The target is a ribonuclease H family protein from Eubacteriales.

Target sequence: MYKVYTDGAYSPRKDVGGIGFIILNDKGSVVAEFNKSYTNTTNQRMEQMAVIQALKSITVPSEIEVYSDSAYVVETYNSGWKRNCNNDLWTTIDLLLKFHKSVKFIHVRGHNGDDLNERCDRNARAAVERSSYIKPNVFKL

Starting minibinder sequence: QLTPEEALEVARNFLKQEPDMSIDEILKDHEDFFVKMFRKVYPKGTSDKTIKKKFKEFAKEFKKQ

This is the structural model for those sequences.
Amino acid sequence: MYKVYTDGAYSPRKDVGGIGFIILNDKGSVVAEFNKSYTNTTNQRMEQMAVIQALKSITVPSEIEVYSDSAYVVETYNSGWKRNCNNDLWTTIDLLLKFHKSVKFIHVRGHNGDDLNERCDRNARAAVERSSYIKPNVFKL
Amino acid sequence: QLTPEEALEVARNFLKQEPDMSIDEILKDHEDFFVKMFRKVYPKGTSDKTIKKKFKEFAKEFKKQ
């Protein structure tokens, strides 16, 4: 079982997006942490891409809980919100869900994951600012 | 879980979504994931060396497009 925190960020002024994720094992230890920047994107796409990158980093079919403050991502899976756009990313998430044993989306309010939610947010914003990047320690879980 | 066709679709989608990653970066950071996807496409008993070679060929061909 893994717990995954994801966050997406986008600066309209810079026209740069960023993602961050943190993965915990069943003992509560951080086993992966990552950020990356993207161009030609949107806030909504960055929320989706953060999930994609985190789920892909878990290479063994697993039980996963994804903690996200994105109503866009969480409600699409939990409440069946209509998928009017970004279906290239929805299709990718759907396939990653099929690859894993189970994936649950859990909505968190800002700061509800406290240290980890804030850390993930800082990592995503750091990628947008191009100020620091986290070299992945463990991508192959 | 995934069919061979679905595993290839995941690989194509990732490459499309990461246009700035070189093949070397992809192999360094994501090789195990792609090997597991590609293993579903090839016969049982296909060696990991062969699977990695097939992934490299797939990624190179994709980037020419």

Every structure here is computed, and every effect on binding is a model's prediction rather than a measurement.

Our first candidate changes the binder's valine 10 to phenylalanine, asparagine 13 to tryptophan and phenylalanine 33 to lysine. It is predicted to bind far less strongly than the starting design, which remains our reference. In that design, Val10 touches the target's Leu95, Asn13 hydrogen-bonds to its Thr92, and Phe33 lies against its Lys56, Thr59 and Leu96. The variant has no reliable pose, so crowding in the first helix and a charge replacing a ring are only possible explanations.

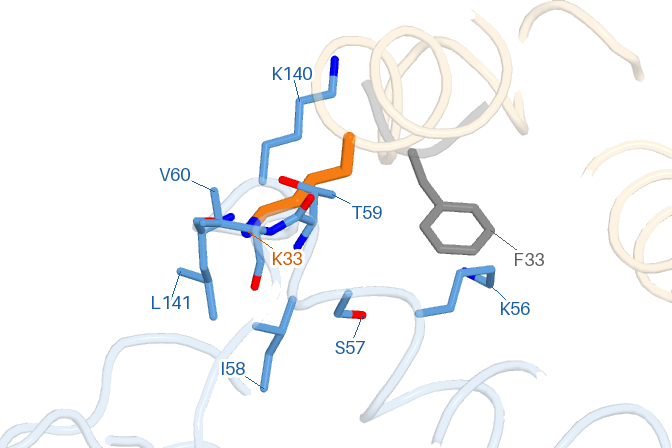
Phenylalanine 33 to lysine, overlaid on the earlier pose near target Lys56 and Thr59, with the old side chain gray, the new one orange and target residues blue. In every panel, a dashed line is a polar contact in that particular model; a bond that most other predictions lack is treated as absent in the text.

Next come leucine 2 to glutamate, glutamate 9 to aspartate and asparagine 13 to serine: predicted binding falls far below the reference. The model cannot place this binder with confidence. Leu2 normally sits against the target's Leu95, Lys98 and Phe99, a largely greasy patch that may disfavor a charge. The shorter residues at 9 and 13 might also fall short of target Leu95 and Thr92.

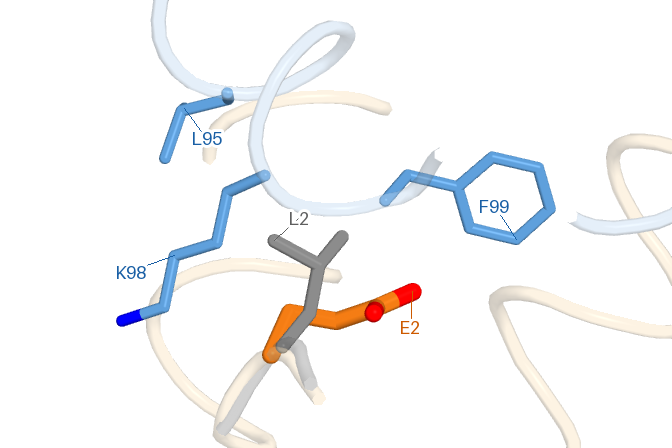
Leucine 2 to glutamate, overlaid on the earlier pose beside target Leu95, Lys98 and Phe99.

We change the binder's glutamate 18 to serine and lysine 36 to glutamate. What follows is a large predicted loss of binding. In the reference, Glu18 forms a salt bridge with the target's Lys36 and hydrogen bonds with its Tyr38 and Gln53, while the binder's own Lys36 hydrogen-bonds to target Thr59. Serine could hardly span Glu18's network, but with paired substitutions and no dependable pose, the cause stays open.

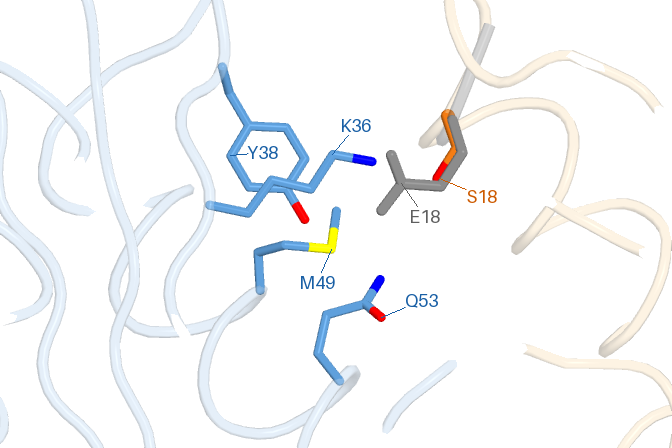
Glutamate 18 to serine, with target Lys36, Tyr38 and Gln53.

Relative to the reference, phenylalanine 14 to tyrosine is expected to bind worse. Either ring, projecting from the first helix, rests against the target's Lys56, so the contacts don't explain the loss. Perhaps the added hydroxyl gives up water without finding a partner.

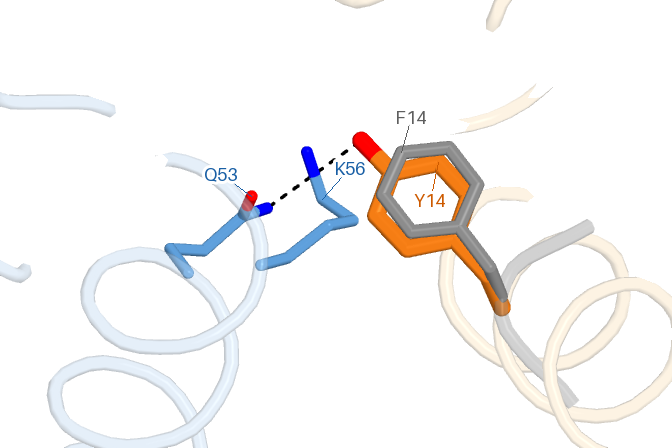
Phenylalanine 14 to tyrosine, beside target Gln53 and Lys56.

The candidate with glutamine 17 to methionine and lysine 36 to asparagine is predicted to bind more strongly, and it becomes the reference. Met17 gives up glutamine's hydrogen bond to target Thr92, keeps its contacts with Met49 and Leu89, and adds Ile52. A flexible, nonpolar side chain plausibly suits that hydrophobic cluster. In the second helix, Asn36 retains the hydrogen bond to the backbone of target Thr59 but loses lysine's other contacts there. Either substitution could account for the gain.

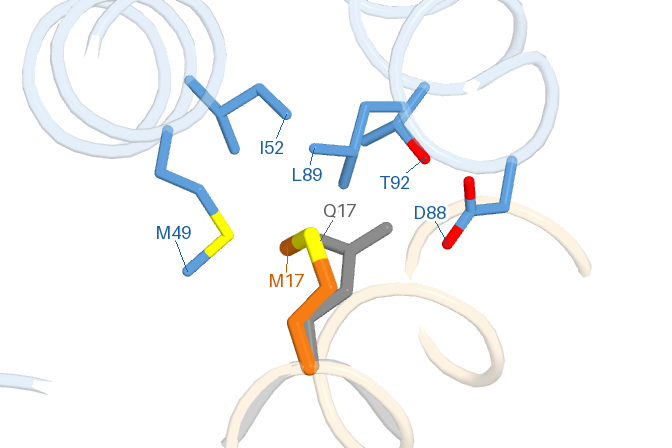
Glutamine 17 to methionine, among target Met49, Ile52, Leu89 and Thr92.

Now glutamine 1 to methionine, leucine 2 to isoleucine and glutamate 18 to valine: computed binding drops sharply, and no trustworthy pose emerges. Gln1 only grazes the target's Lys98, and isoleucine keeps position 2 greasy, though differently shaped. Valine cannot make Glu18's salt bridge or hydrogen bonds, which makes it a natural suspect, although it is not tested alone.

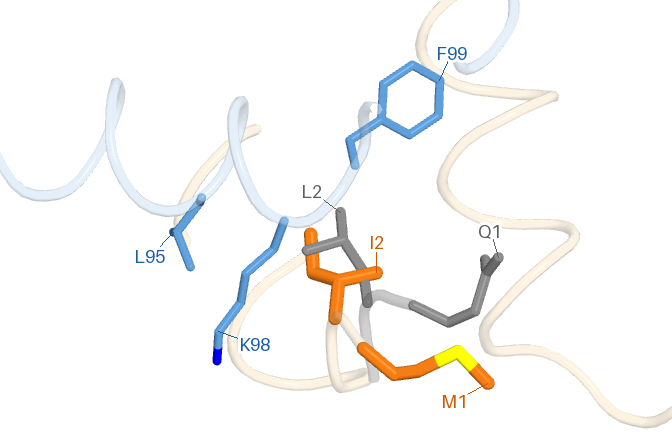
Glutamine 1 to methionine and leucine 2 to isoleucine, near target Leu95, Lys98 and Phe99.

We change asparagine 13 to aspartate and phenylalanine 33 to tryptophan, and expected binding is severely impaired. The binder's placement is again uncertain. Aspartate puts a charge where a neutral amide hydrogen-bonds to target Thr92. Tryptophan may fit poorly where Phe33 nestles among target Lys56, Thr59, Leu96 and Phe99.

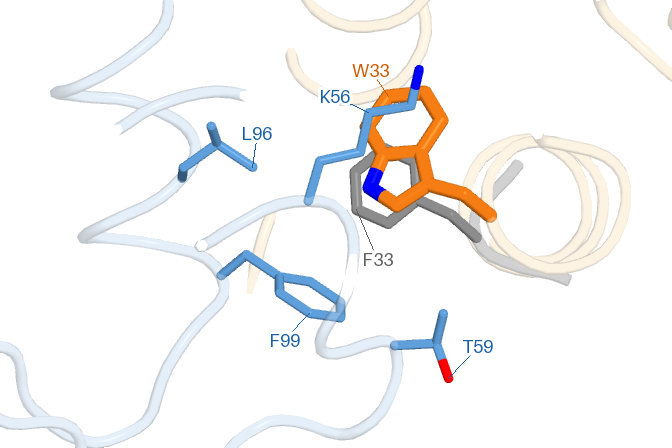
Phenylalanine 33 to tryptophan, with target Lys56, Thr59, Leu96 and Phe99.

Compared with the reference, lysine 40 to leucine is predicted to bind better, so we carry it forward. Lys40, in the second helix, has no stable partner on the target, whereas leucine settles against its Phe99. Covering that aromatic ring with a nonpolar side chain is the likely benefit. Elsewhere, Met17 picks up target Thr92 and Phe33 loses target Leu96.

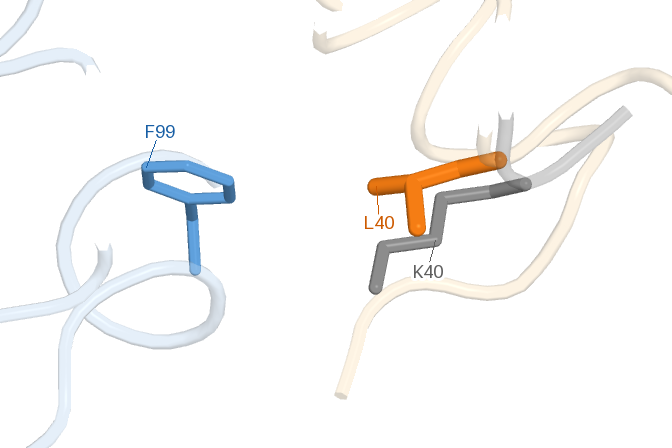
Lysine 40 to leucine, beside target Phe99.

The variant with leucine 2 to aspartate and leucine 40 to valine is expected to bind much more weakly. Both leucines touch the target's Phe99 in the reference. Aspartate is short and charged, and valine has less reach, so both may uncover that ring, though there is no convincing pose to check.

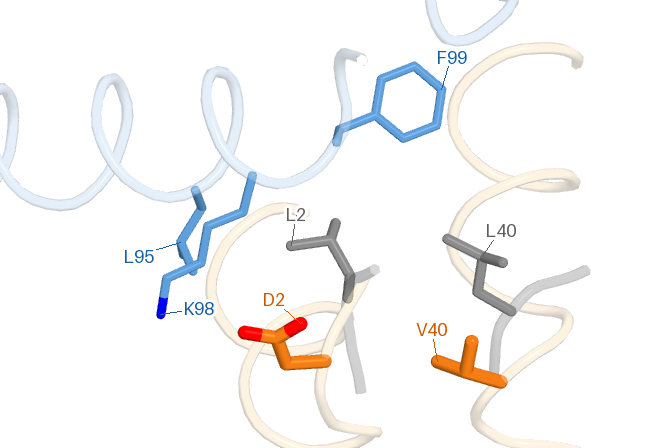
Leucine 2 to aspartate and leucine 40 to valine, with target Leu95, Lys98 and Phe99.

Glutamine 1 to glutamate, glutamate 6 to aspartate and histidine 30 to asparagine: predicted binding rises greatly, and all three enter the reference. Position 1 still only brushes target Lys98. Asp6 keeps touching target Leu95 but gives up the salt bridge to Lys98, and Asn30 keeps the hydrogen bond to target Lys56 without lying against it.

Other contacts shift too. The binder's Phe14 gains Thr92, its Asp32 gains Thr59, and its Phe33 trades Lys56 for Leu96, while its Leu2 loses Leu95 and its Met17 loses Thr92. The shorter side chains may let the helices seat differently, but this candidate cannot tell us which substitution matters.

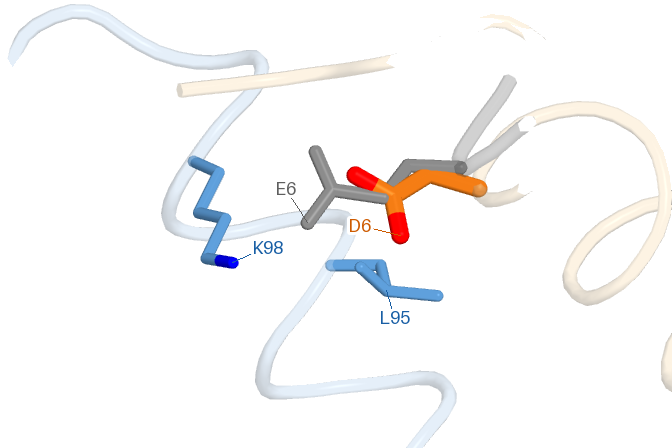
Glutamate 6 to aspartate, beside target Leu95 and Lys98.

We change aspartate 6 to glutamate, lysine 16 to histidine and aspartate 32 to lysine. The result is a large predicted impairment. Glu6 restores the salt bridge to target Lys98, position 16 has no lasting target contact either way, and Lys32 still touches target Thr59. However, Phe14 leaves target Thr92, and Phe33 and Asn36 leave target Phe99. Those losses may outweigh the ion pair.

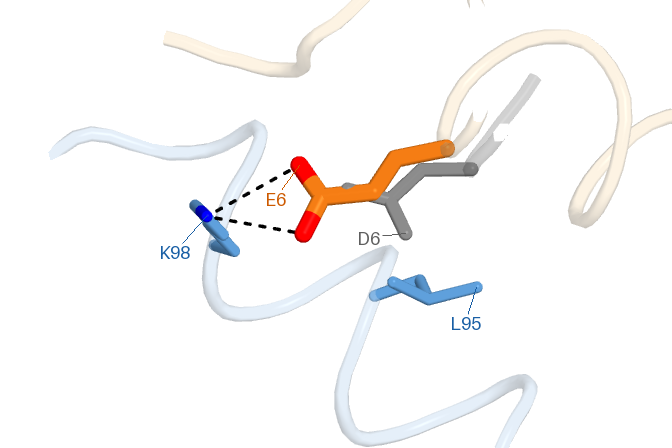
Aspartate 6 to glutamate, with target Leu95 and Lys98.

Against the reference, the candidate with phenylalanine 14 to arginine, glutamate 18 to tyrosine and aspartate 32 to leucine is predicted to bind far worse. The model finds no settled arrangement. Arginine would bring positive charge beside target Lys56, tyrosine cannot replace the salt bridge to target Lys36, and leucine removes an acid next to target Thr59. Any of these could contribute.

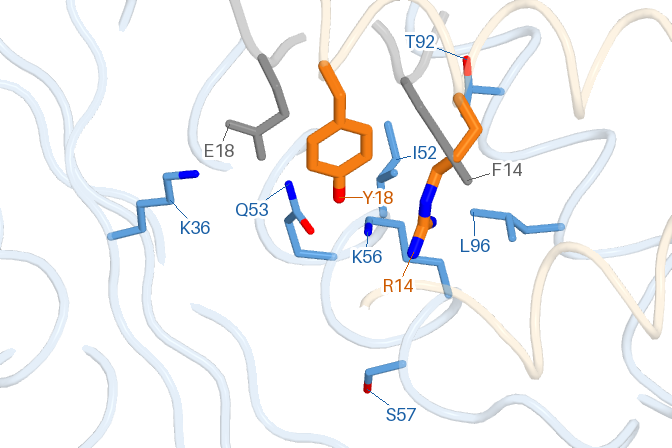
Phenylalanine 14 to arginine and glutamate 18 to tyrosine, overlaid on the earlier pose near target Lys36, Gln53, Lys56 and Thr92.

The aspartate 29 to glutamate candidate is expected to bind about as strongly as the reference, which we keep. Asp29, in the second helix, has no consistent target contact, while the longer glutamate forms a salt bridge with the target's Lys56. That ion pair may barely repay the cost of shedding water and ordering flexible side chains.

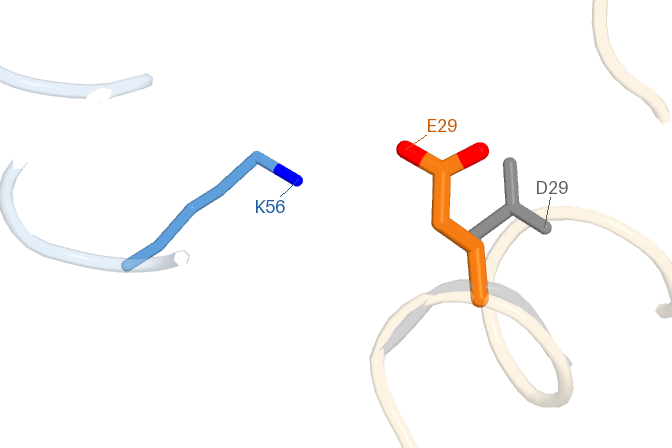
Aspartate 29 to glutamate, with target Lys56.

Aspartate 6 to glutamate together with asparagine 13 to phenylalanine: modelled binding is far down. Glu6 again pairs with target Lys98. Phe13 sacrifices the hydrogen bond to target Thr92 and instead lies against it and Met49, Ile52 and Leu89. Meanwhile, the binder's Met17 loses Ile52 and Leu89, so the ring seems to displace a neighbor. We cannot separate that effect from the substitution at 6.

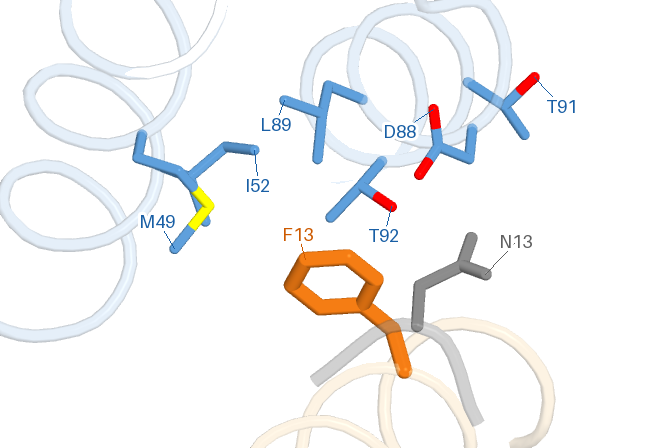
Asparagine 13 to phenylalanine, among target Met49, Ile52, Leu89 and Thr92.

We change only aspartate 32 to lysine, and predicted binding suffers heavily. Both side chains touch target Thr59, but Leu40 now loses target Pro61 and Phe99, and Phe14 loses target Thr92. Asp6 gains a salt bridge to target Lys98, and Asn30 and Phe33 lean on target Lys56. Reversing the charge near a lysine-bearing surface may shift the binder out of its favored seat.

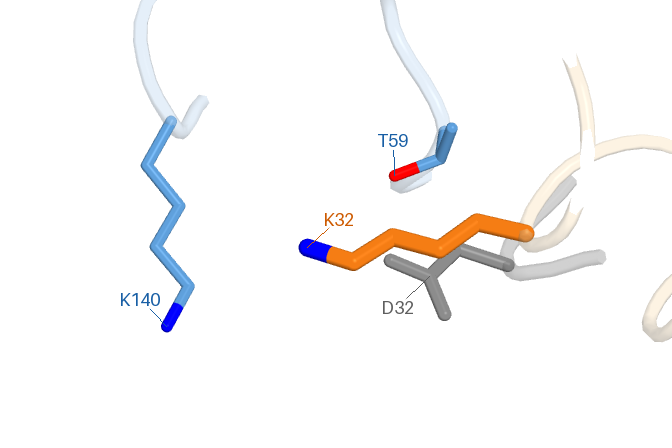
Aspartate 32 to lysine, near target Thr59 and Lys140.

Relative to the reference, phenylalanine 33 to glutamine is expected to bind much worse. The ring lies against the target's Leu96 and Phe99, whereas glutamine contacts Lys56 instead. Losing that hydrophobic fit is the likely cost, and a salt bridge gained between Asp6 and target Lys98 does not make up for it.

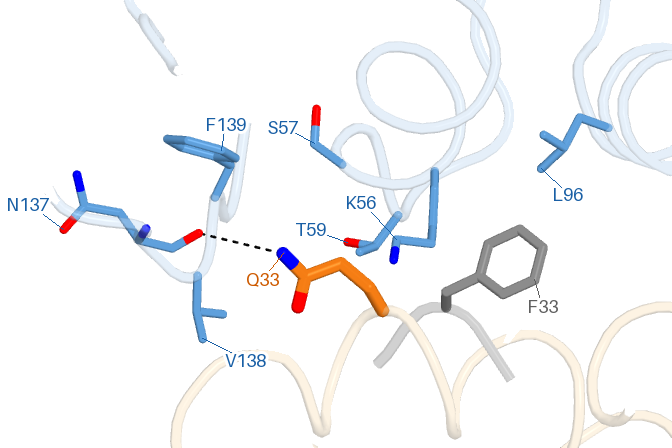
Phenylalanine 33 to glutamine, with target Lys56, Thr59, Leu96 and Phe99.

The candidate with aspartate 6 to glutamate alone is predicted to bind far less strongly. The salt bridge to target Lys98 returns, and Leu2 and Asn13 gain contact with target Leu95 and Thr92, respectively. But Phe14 loses target Thr92, and Phe33 moves from target Leu96 and Phe99 to Lys56. One extra methylene thus appears to reseat the binder. This suggests that Asp6 contributed to the earlier three-substitution gain, and that Glu6 could account for much of the loss in the other candidates that restore it.

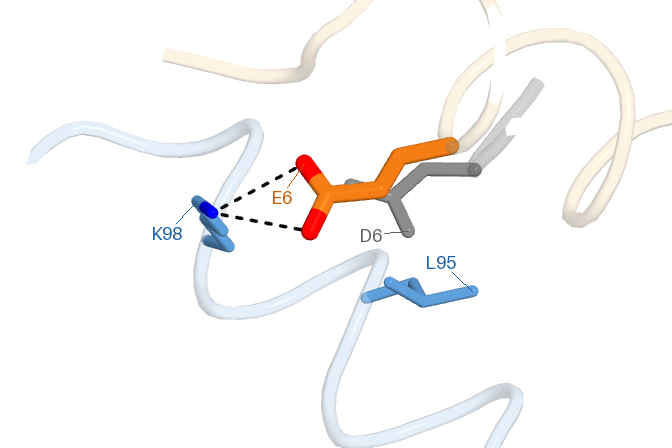
Aspartate 6 to glutamate on its own, beside target Leu95 and Lys98.

The best design overall is therefore our current reference, carrying Glu1, Asp6, Met17, Asn30, Asn36 and Leu40. It has a confidently modelled interface and is predicted to bind far better than the start.

Final sequence: ELTPEDALEVARNFLKMEPDMSIDEILKDNEDFFVNMFRLVYPKGTSDKTIKKKFKEFAKEFKKQ

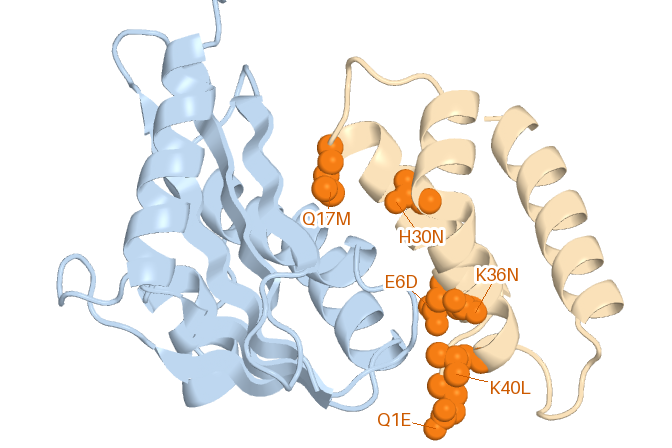
The final complex, with the target pale blue, the binder pale orange and side chains that differ from the start as orange spheres.

So what does this target want? The predictions favor nonpolar cover for its helical surface. Phenylalanine at binder position 33 lies on target Leu96 and Phe99, and leucine at 40 on Pro61 and Phe99, with the binder's Leu2 and Met37 also meeting Phe99. The binder's Val10 covers target Leu95, its Phe14 meets Lys56 and Thr92, and its Met17 fits among Met49, Ile52, Gln53 and Leu89.

Around these, the predictions favor a short acid at binder position 6 and aspartate over lysine at 32. The best design also keeps Glu18 for the target's Lys36, Tyr38 and Gln53, and uses asparagines at 13, 30 and 36 to hydrogen-bond to target Thr92, Lys56 and the Thr59 backbone. Support for those polar residues, and for Leu2, Val10 and Met17, comes from combined substitutions, while Met37 is untested.

The predictions argue against glutamate at 6, tyrosine at 14, lysine at 32 and glutamine at 33, and more tentatively against bulk at 13 or an acid at 2. Above all, they discourage adding salt bridges for their own sake: the added pair with target Lys56 brings no predicted gain, and the pair with Lys98 repeatedly accompanies lost hydrophobic contacts and weaker predicted binding.